# Fitting an antibody to the Xanthomonas tail terminator

This site on the tail terminator from Xanthomonas poses a mixed chemical problem. Its strands expose greasy valines and a leucine among polar threonines, while the neighbouring loops carry acidic groups. A binder has to cover this patchwork while compensating the polar atoms it takes away from water. All structures and binding effects described here are computed, not measured.

The target sequence: MASPRARLRAAMGECLGRIRRVDGFATDAGQAFTLEPGQVDADESAVLTVLITKQQRATQPALVRTHRLTTAAVVIKVPSPPGAEQSELDDAISDVETAFTGQQSRFPQGIEFPQYVSMEPVPPEPGSGWVGAVVTYQSHIPIQ

The starting antibody Fv: VH: QITLKESGPTLVKPTQTLTLTCTVSGFVLKFSGVHWIRQPPGKALEWLGVILFADLKYYNAAFMSRLTITKDNSKNQVVLTMNNMDPVDTATYYCARNPFGETRLDYWGQGTLVTVSS VL: DIQMTQSPSSLSASVGDRVTITCKASQDINKKLAWYQQKPGKAPKLLIYDASKRFTGVPDRFSGSGYGTDFTFTISSLQPEDIATYFCQQDYRYPYTFGQGTKLEIK

Numbering runs sequentially along each chain, without an antibody scheme. Binder residues are marked heavy or light, and all others belong to the target. Each step compares a variant with the incumbent, the best design so far.

## 1. Heavy A54Q

Could heavy A54Q boost the binder's affinity for the target? Yes, it is predicted to. The alanine in CDR-H2 simply rests against T53. Glutamine keeps that contact and adds hydrogen bonds to T53 and T136, so the gain probably comes from pairing its amide with these polar strand residues. This variant becomes the incumbent.

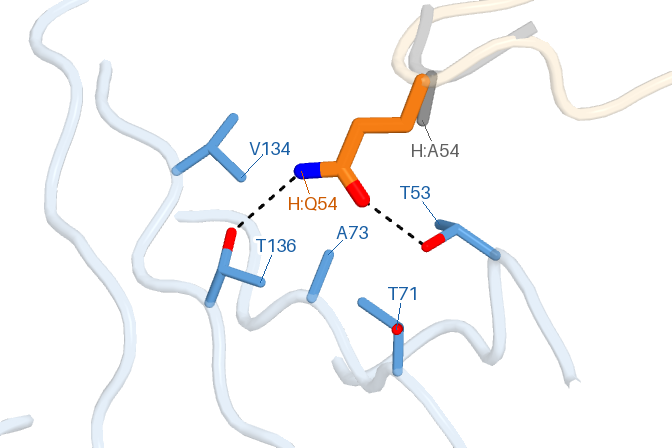
Heavy A54Q near target T53 and T136, with the old side chain gray, the new one orange and target residues blue. The close-ups each come from a single predicted structure, whose polar contacts are dashed; a bond that most other predictions lack is treated as absent in the text.

## 2. Heavy Q54M

What happens to binding if we go with heavy Q54M? Predicted binding gets weaker. Methionine is similarly long and still lies against T53, but the hydrogen bonds to the threonines disappear. Reach alone seems insufficient, and glutamine stays.

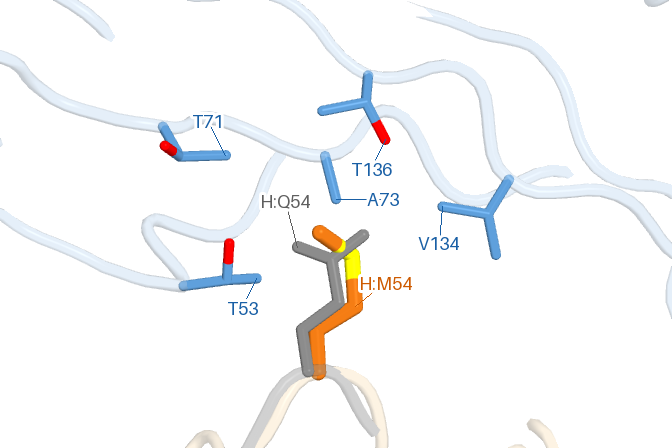
Heavy Q54M beside target T53, T71 and T136.

## 3. Heavy V28I

In what direction, if any, would heavy V28I move binding? It is expected to stay about where it is. Both side chains sit against P123 from CDR-H1, so the extra carbon finds no new partner. Elsewhere, light N30 gains a hydrogen bond to the Q39 backbone without evident benefit. The incumbent keeps valine.

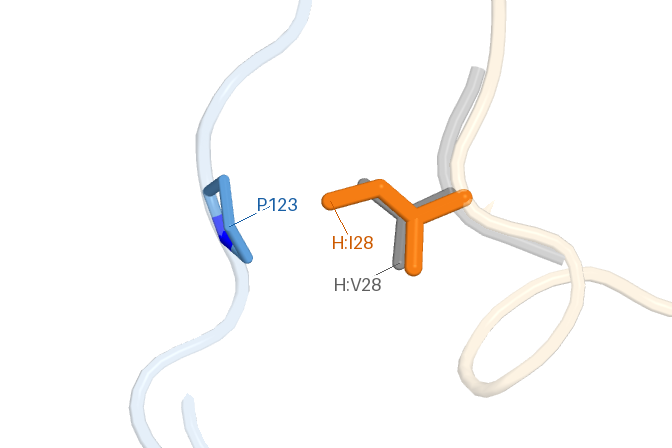
Heavy V28I next to target P123.

## 4. Heavy V28E

Up, down, or flat: where is binding after heavy V28E? Essentially flat, in the prediction. Glutamate leans on P123 as valine does, perhaps using its carbon stem while its charge stays in water. The position looks tolerant, and valine remains.

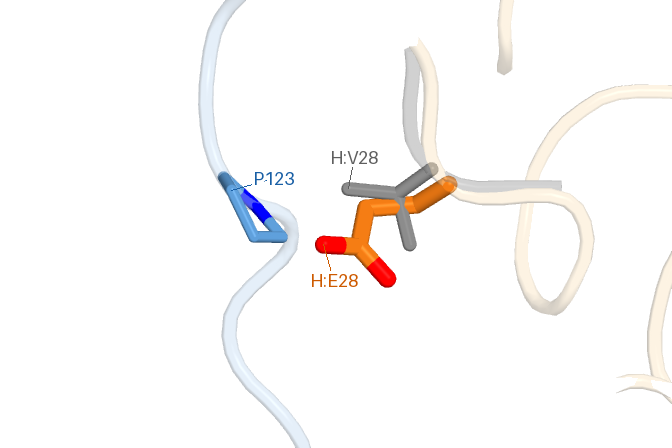
Heavy V28E next to target P123.

## 5. Light K31N

If light K31N were the only difference from the incumbent, would binding remain the same? Yes, predicted binding is roughly unchanged. The CDR-L1 lysine lies against D41 and forms a salt bridge with it, whereas asparagine only grazes it. Exposed charge pairs often earn little because water competes for them, which may be the case here. Lysine is retained.

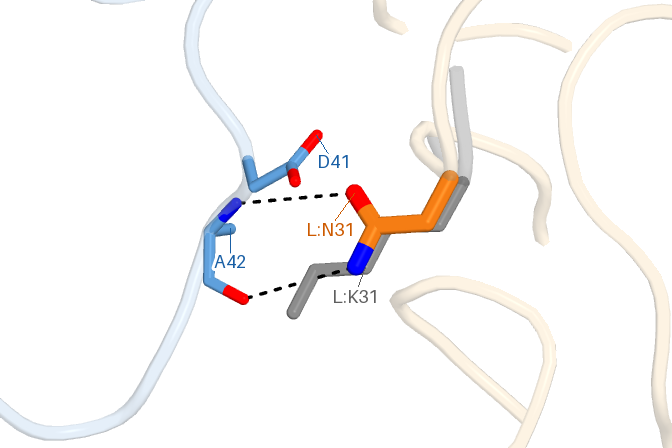
Light K31N beside target D41 and A42.

## 6. Light K53Y

Could light K53Y strengthen the hold on the target? No, modelled binding stays about level. In CDR-L2, salt bridges to D41, D43 and E44 give way to a tyrosine resting on D43. The new contact may offset the loss, or those bridges may be worth little. The incumbent stands.

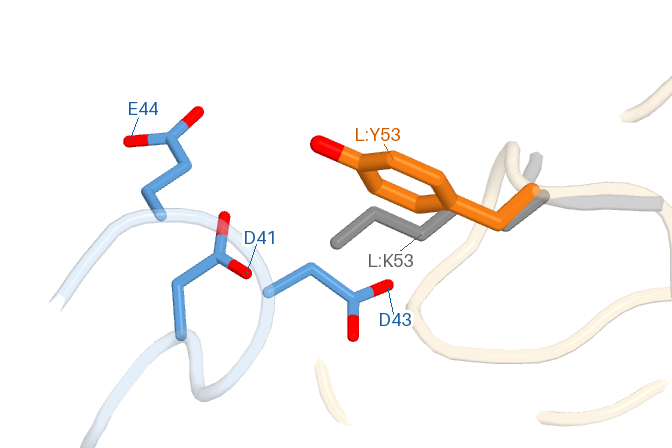
Light K53Y facing target D41, D43 and E44.

## 7. Heavy F100V and light K31Y

What happens if we combine heavy F100V with light K31Y? Binding is predicted to weaken. The CDR-H3 phenylalanine covers V75, V122 and V134, while valine leaves that patch and makes a backbone hydrogen bond to E125. The light chain tyrosine gives up lysine's salt bridge to D41 and only brushes D41 and A42.

The binder also shifts, bringing heavy P99 against E125 and letting heavy E102 hydrogen bond to W130. Lost hydrophobic cover is a plausible cause, but the replacements' effects cannot be separated. Neither is kept.

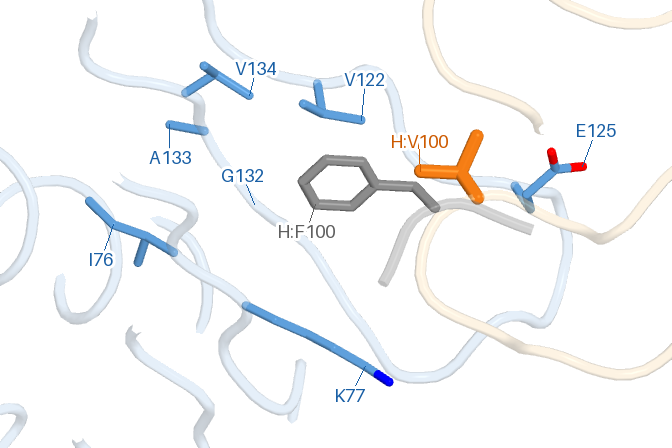
Heavy F100V among target V122, E125 and V134.

## 8. Heavy Q54G

Which way, if any, would heavy Q54G move binding? Downward, by prediction. Glycine has no side chain to hydrogen bond with T53 and T136, and it makes only glancing contact with T53 and the target's K54. It may also loosen the loop. Glutamine stays.

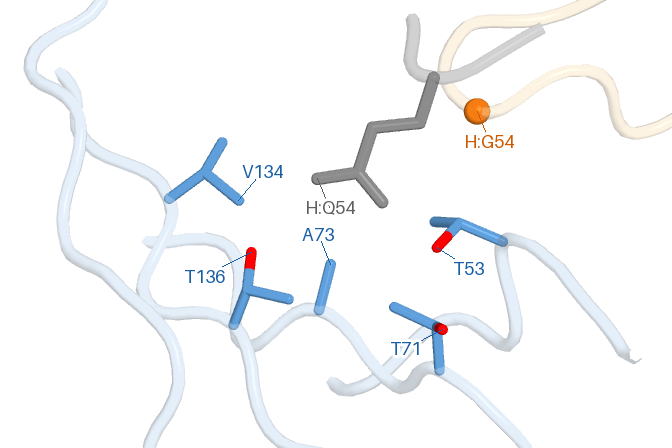
Heavy Q54G near target T53, A73 and T136.

## 9. Heavy F31A and heavy Q54L

Is binding up, down, or flat after heavy F31A and heavy Q54L? Predicted binding is far down. In the incumbent, heavy F31 in CDR-H1 spreads across E120, V122, P123 and V134, while heavy Q54 bonds to the threonines. The replacements remove both ring and amide. The variant cannot be placed reliably on the target, so its contacts are unknown and neither replacement can be singled out. Both are dropped.

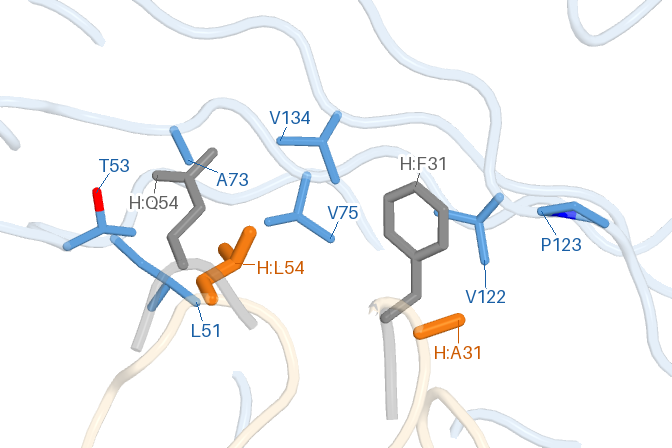
Heavy F31A and heavy Q54L with target T53, V122, P123 and V134.

## 10. Heavy Q54L

If heavy Q54L were the only difference from the incumbent, would binding remain the same? No, it is predicted to fall sharply. Leucine touches T53 but cannot supply glutamine's hydrogen bonds, and neighbouring heavy F53 loses contact with T53 and A73. Its branched shape may fit less easily than flexible methionine.

Since this replacement is so costly alone, step 9 says little about heavy F31. The incumbent is unchanged.

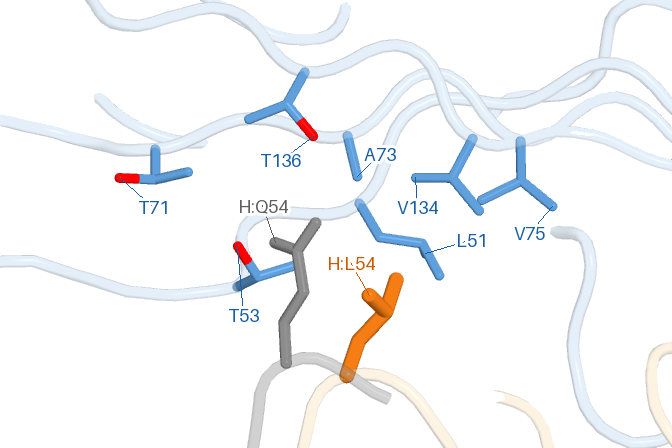
Heavy Q54L beside target T53, A73 and T136.

## 11. Heavy F53L

Could heavy F53L boost affinity? Yes, the prediction is for tighter binding. The CDR-H2 phenylalanine presses on L51, T53, A73, V75 and V134, whereas leucine only skims T53, A73, V75 and V134. Meanwhile, heavy F100 settles against K77 and gains a backbone hydrogen bond to it.

The local contacts do not explain the gain, though a smaller side chain may let CDR-H3 seat better. This variant becomes the incumbent.

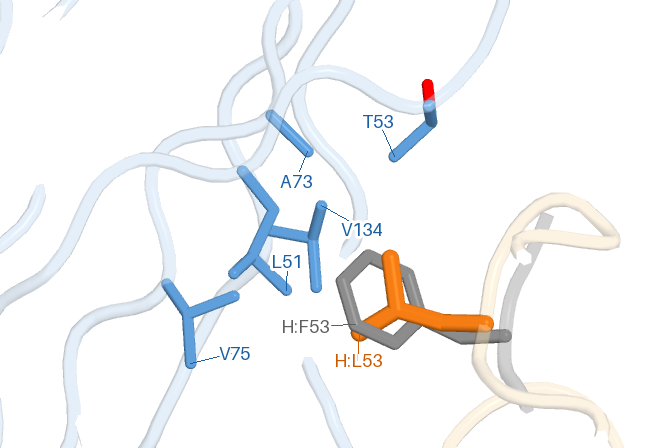
Heavy F53L over target L51, T53, A73, V75 and V134.

## 12. Heavy S32N and light Y92S

What happens to binding with heavy S32N and light Y92S together? It is predicted to improve. The CDR-H1 serine has no consistent target contact, and asparagine just reaches E125. In CDR-L3, tyrosine rests on G38 and Q39 and hydrogen bonds to Q39, while serine bonds to the G38 backbone instead. Light K53 also gains a hydrogen bond to the A42 backbone.

A shorter side chain may let the light chain approach this loop more closely, but the credit belongs to the pair. Both replacements join the incumbent.

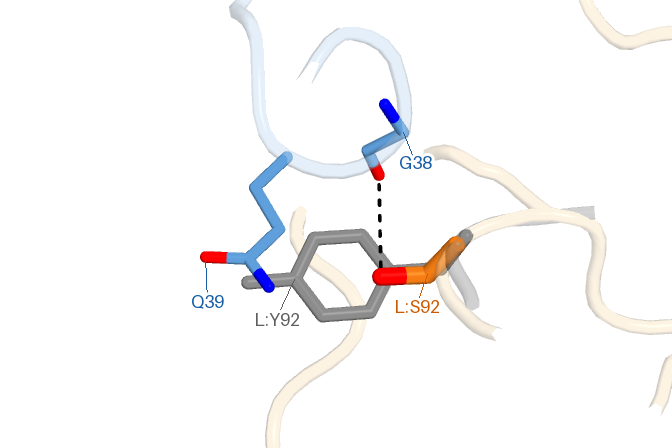
Light Y92S beside target G38 and Q39.

## 13. Heavy Q54E

In what direction, if any, would heavy Q54E move binding? Steeply downward, as modelled. Glutamate has nearly glutamine's shape and still meets T53, yet the hydrogen bonds to T53 and T136 vanish. Light S92 also loses its bond to G38, while heavy K30 gains contact with E120.

A carboxylate cannot donate hydrogen bonds as an amide does, and its charge is costly to bury, which together may explain the drop. Glutamine is kept.

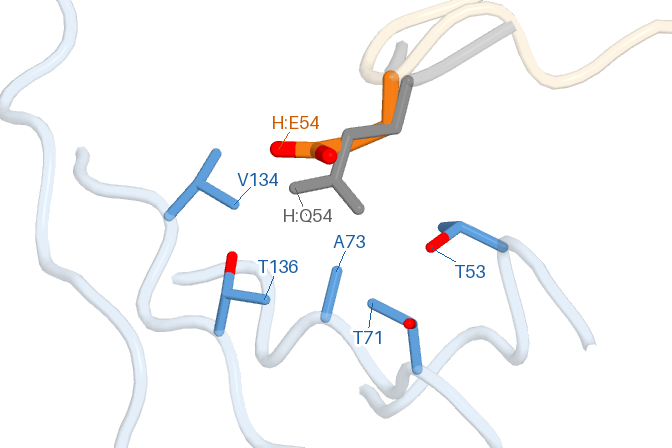
Heavy Q54E near target T53, V134 and T136.

## 14. Heavy F100E

Up, down, or flat: how does binding fare after heavy F100E? Far down, in the prediction. Phenylalanine now contacts V75, K77, V122, W130, G132 and V134. Glutamate retains only V75, V122 and the backbone hydrogen bond to K77, and light K53 loses its bond to A42. Trading a broad ring for a charge on this largely greasy patch is the likely cost. Phenylalanine stays.

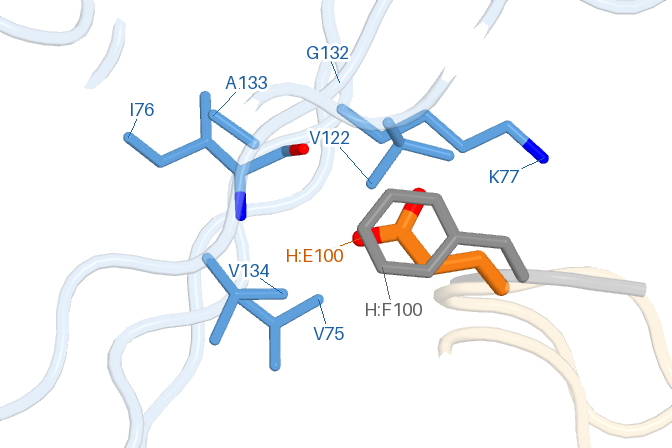
Heavy F100E among target V75, K77, V122 and V134.

## The resulting design

The best design is the incumbent from step 12, carrying heavy S32N, heavy F53L, heavy A54Q and light Y92S. It is predicted to bind far better than the start, and its interface is modelled with confidence.

Its sequence: VH: QITLKESGPTLVKPTQTLTLTCTVSGFVLKFNGVHWIRQPPGKALEWLGVILLQDLKYYNAAFMSRLTITKDNSKNQVVLTMNNMDPVDTATYYCARNPFGETRLDYWGQGTLVTVSS VL: DIQMTQSPSSLSASVGDRVTITCKASQDINKKLAWYQQKPGKAPKLLIYDASKRFTGVPDRFSGSGYGTDFTFTISSLQPEDIATYFCQQDSRYPYTFGQGTKLEIK

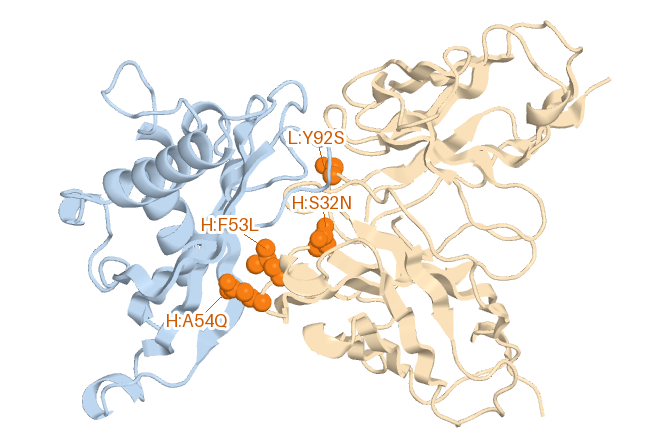
The final complex, with the target pale blue, the binder pale orange and side chains that differ from the start as orange spheres.

## What this target wants

The predictions favor a neutral amide at heavy 54 to hydrogen bond with T53 and T136. Glutamine outperforms alanine, glycine and methionine there, and leucine and glutamate by a wide margin. At heavy 100 they favor a large hydrophobic ring over V75, V122 and V134, while at heavy 53 the smaller leucine beats phenylalanine. Heavy F31 covers the patch around P123, though its own contribution is not isolated.

Salt bridges join heavy K30 to E120, heavy R97 to E125 and heavy E102 to K77, but their worth is untested. Heavy 28, light 31 and light 53 tolerate the single replacements tried. Serine at light 92, reaching the target backbone, is favored in combination with asparagine at heavy 32.

For predicted binding, the things to avoid are an acid at heavy 54 or heavy 100, a side chain at heavy 54 that leaves the threonines unpaired, and the assumption that more bulk means a better fit.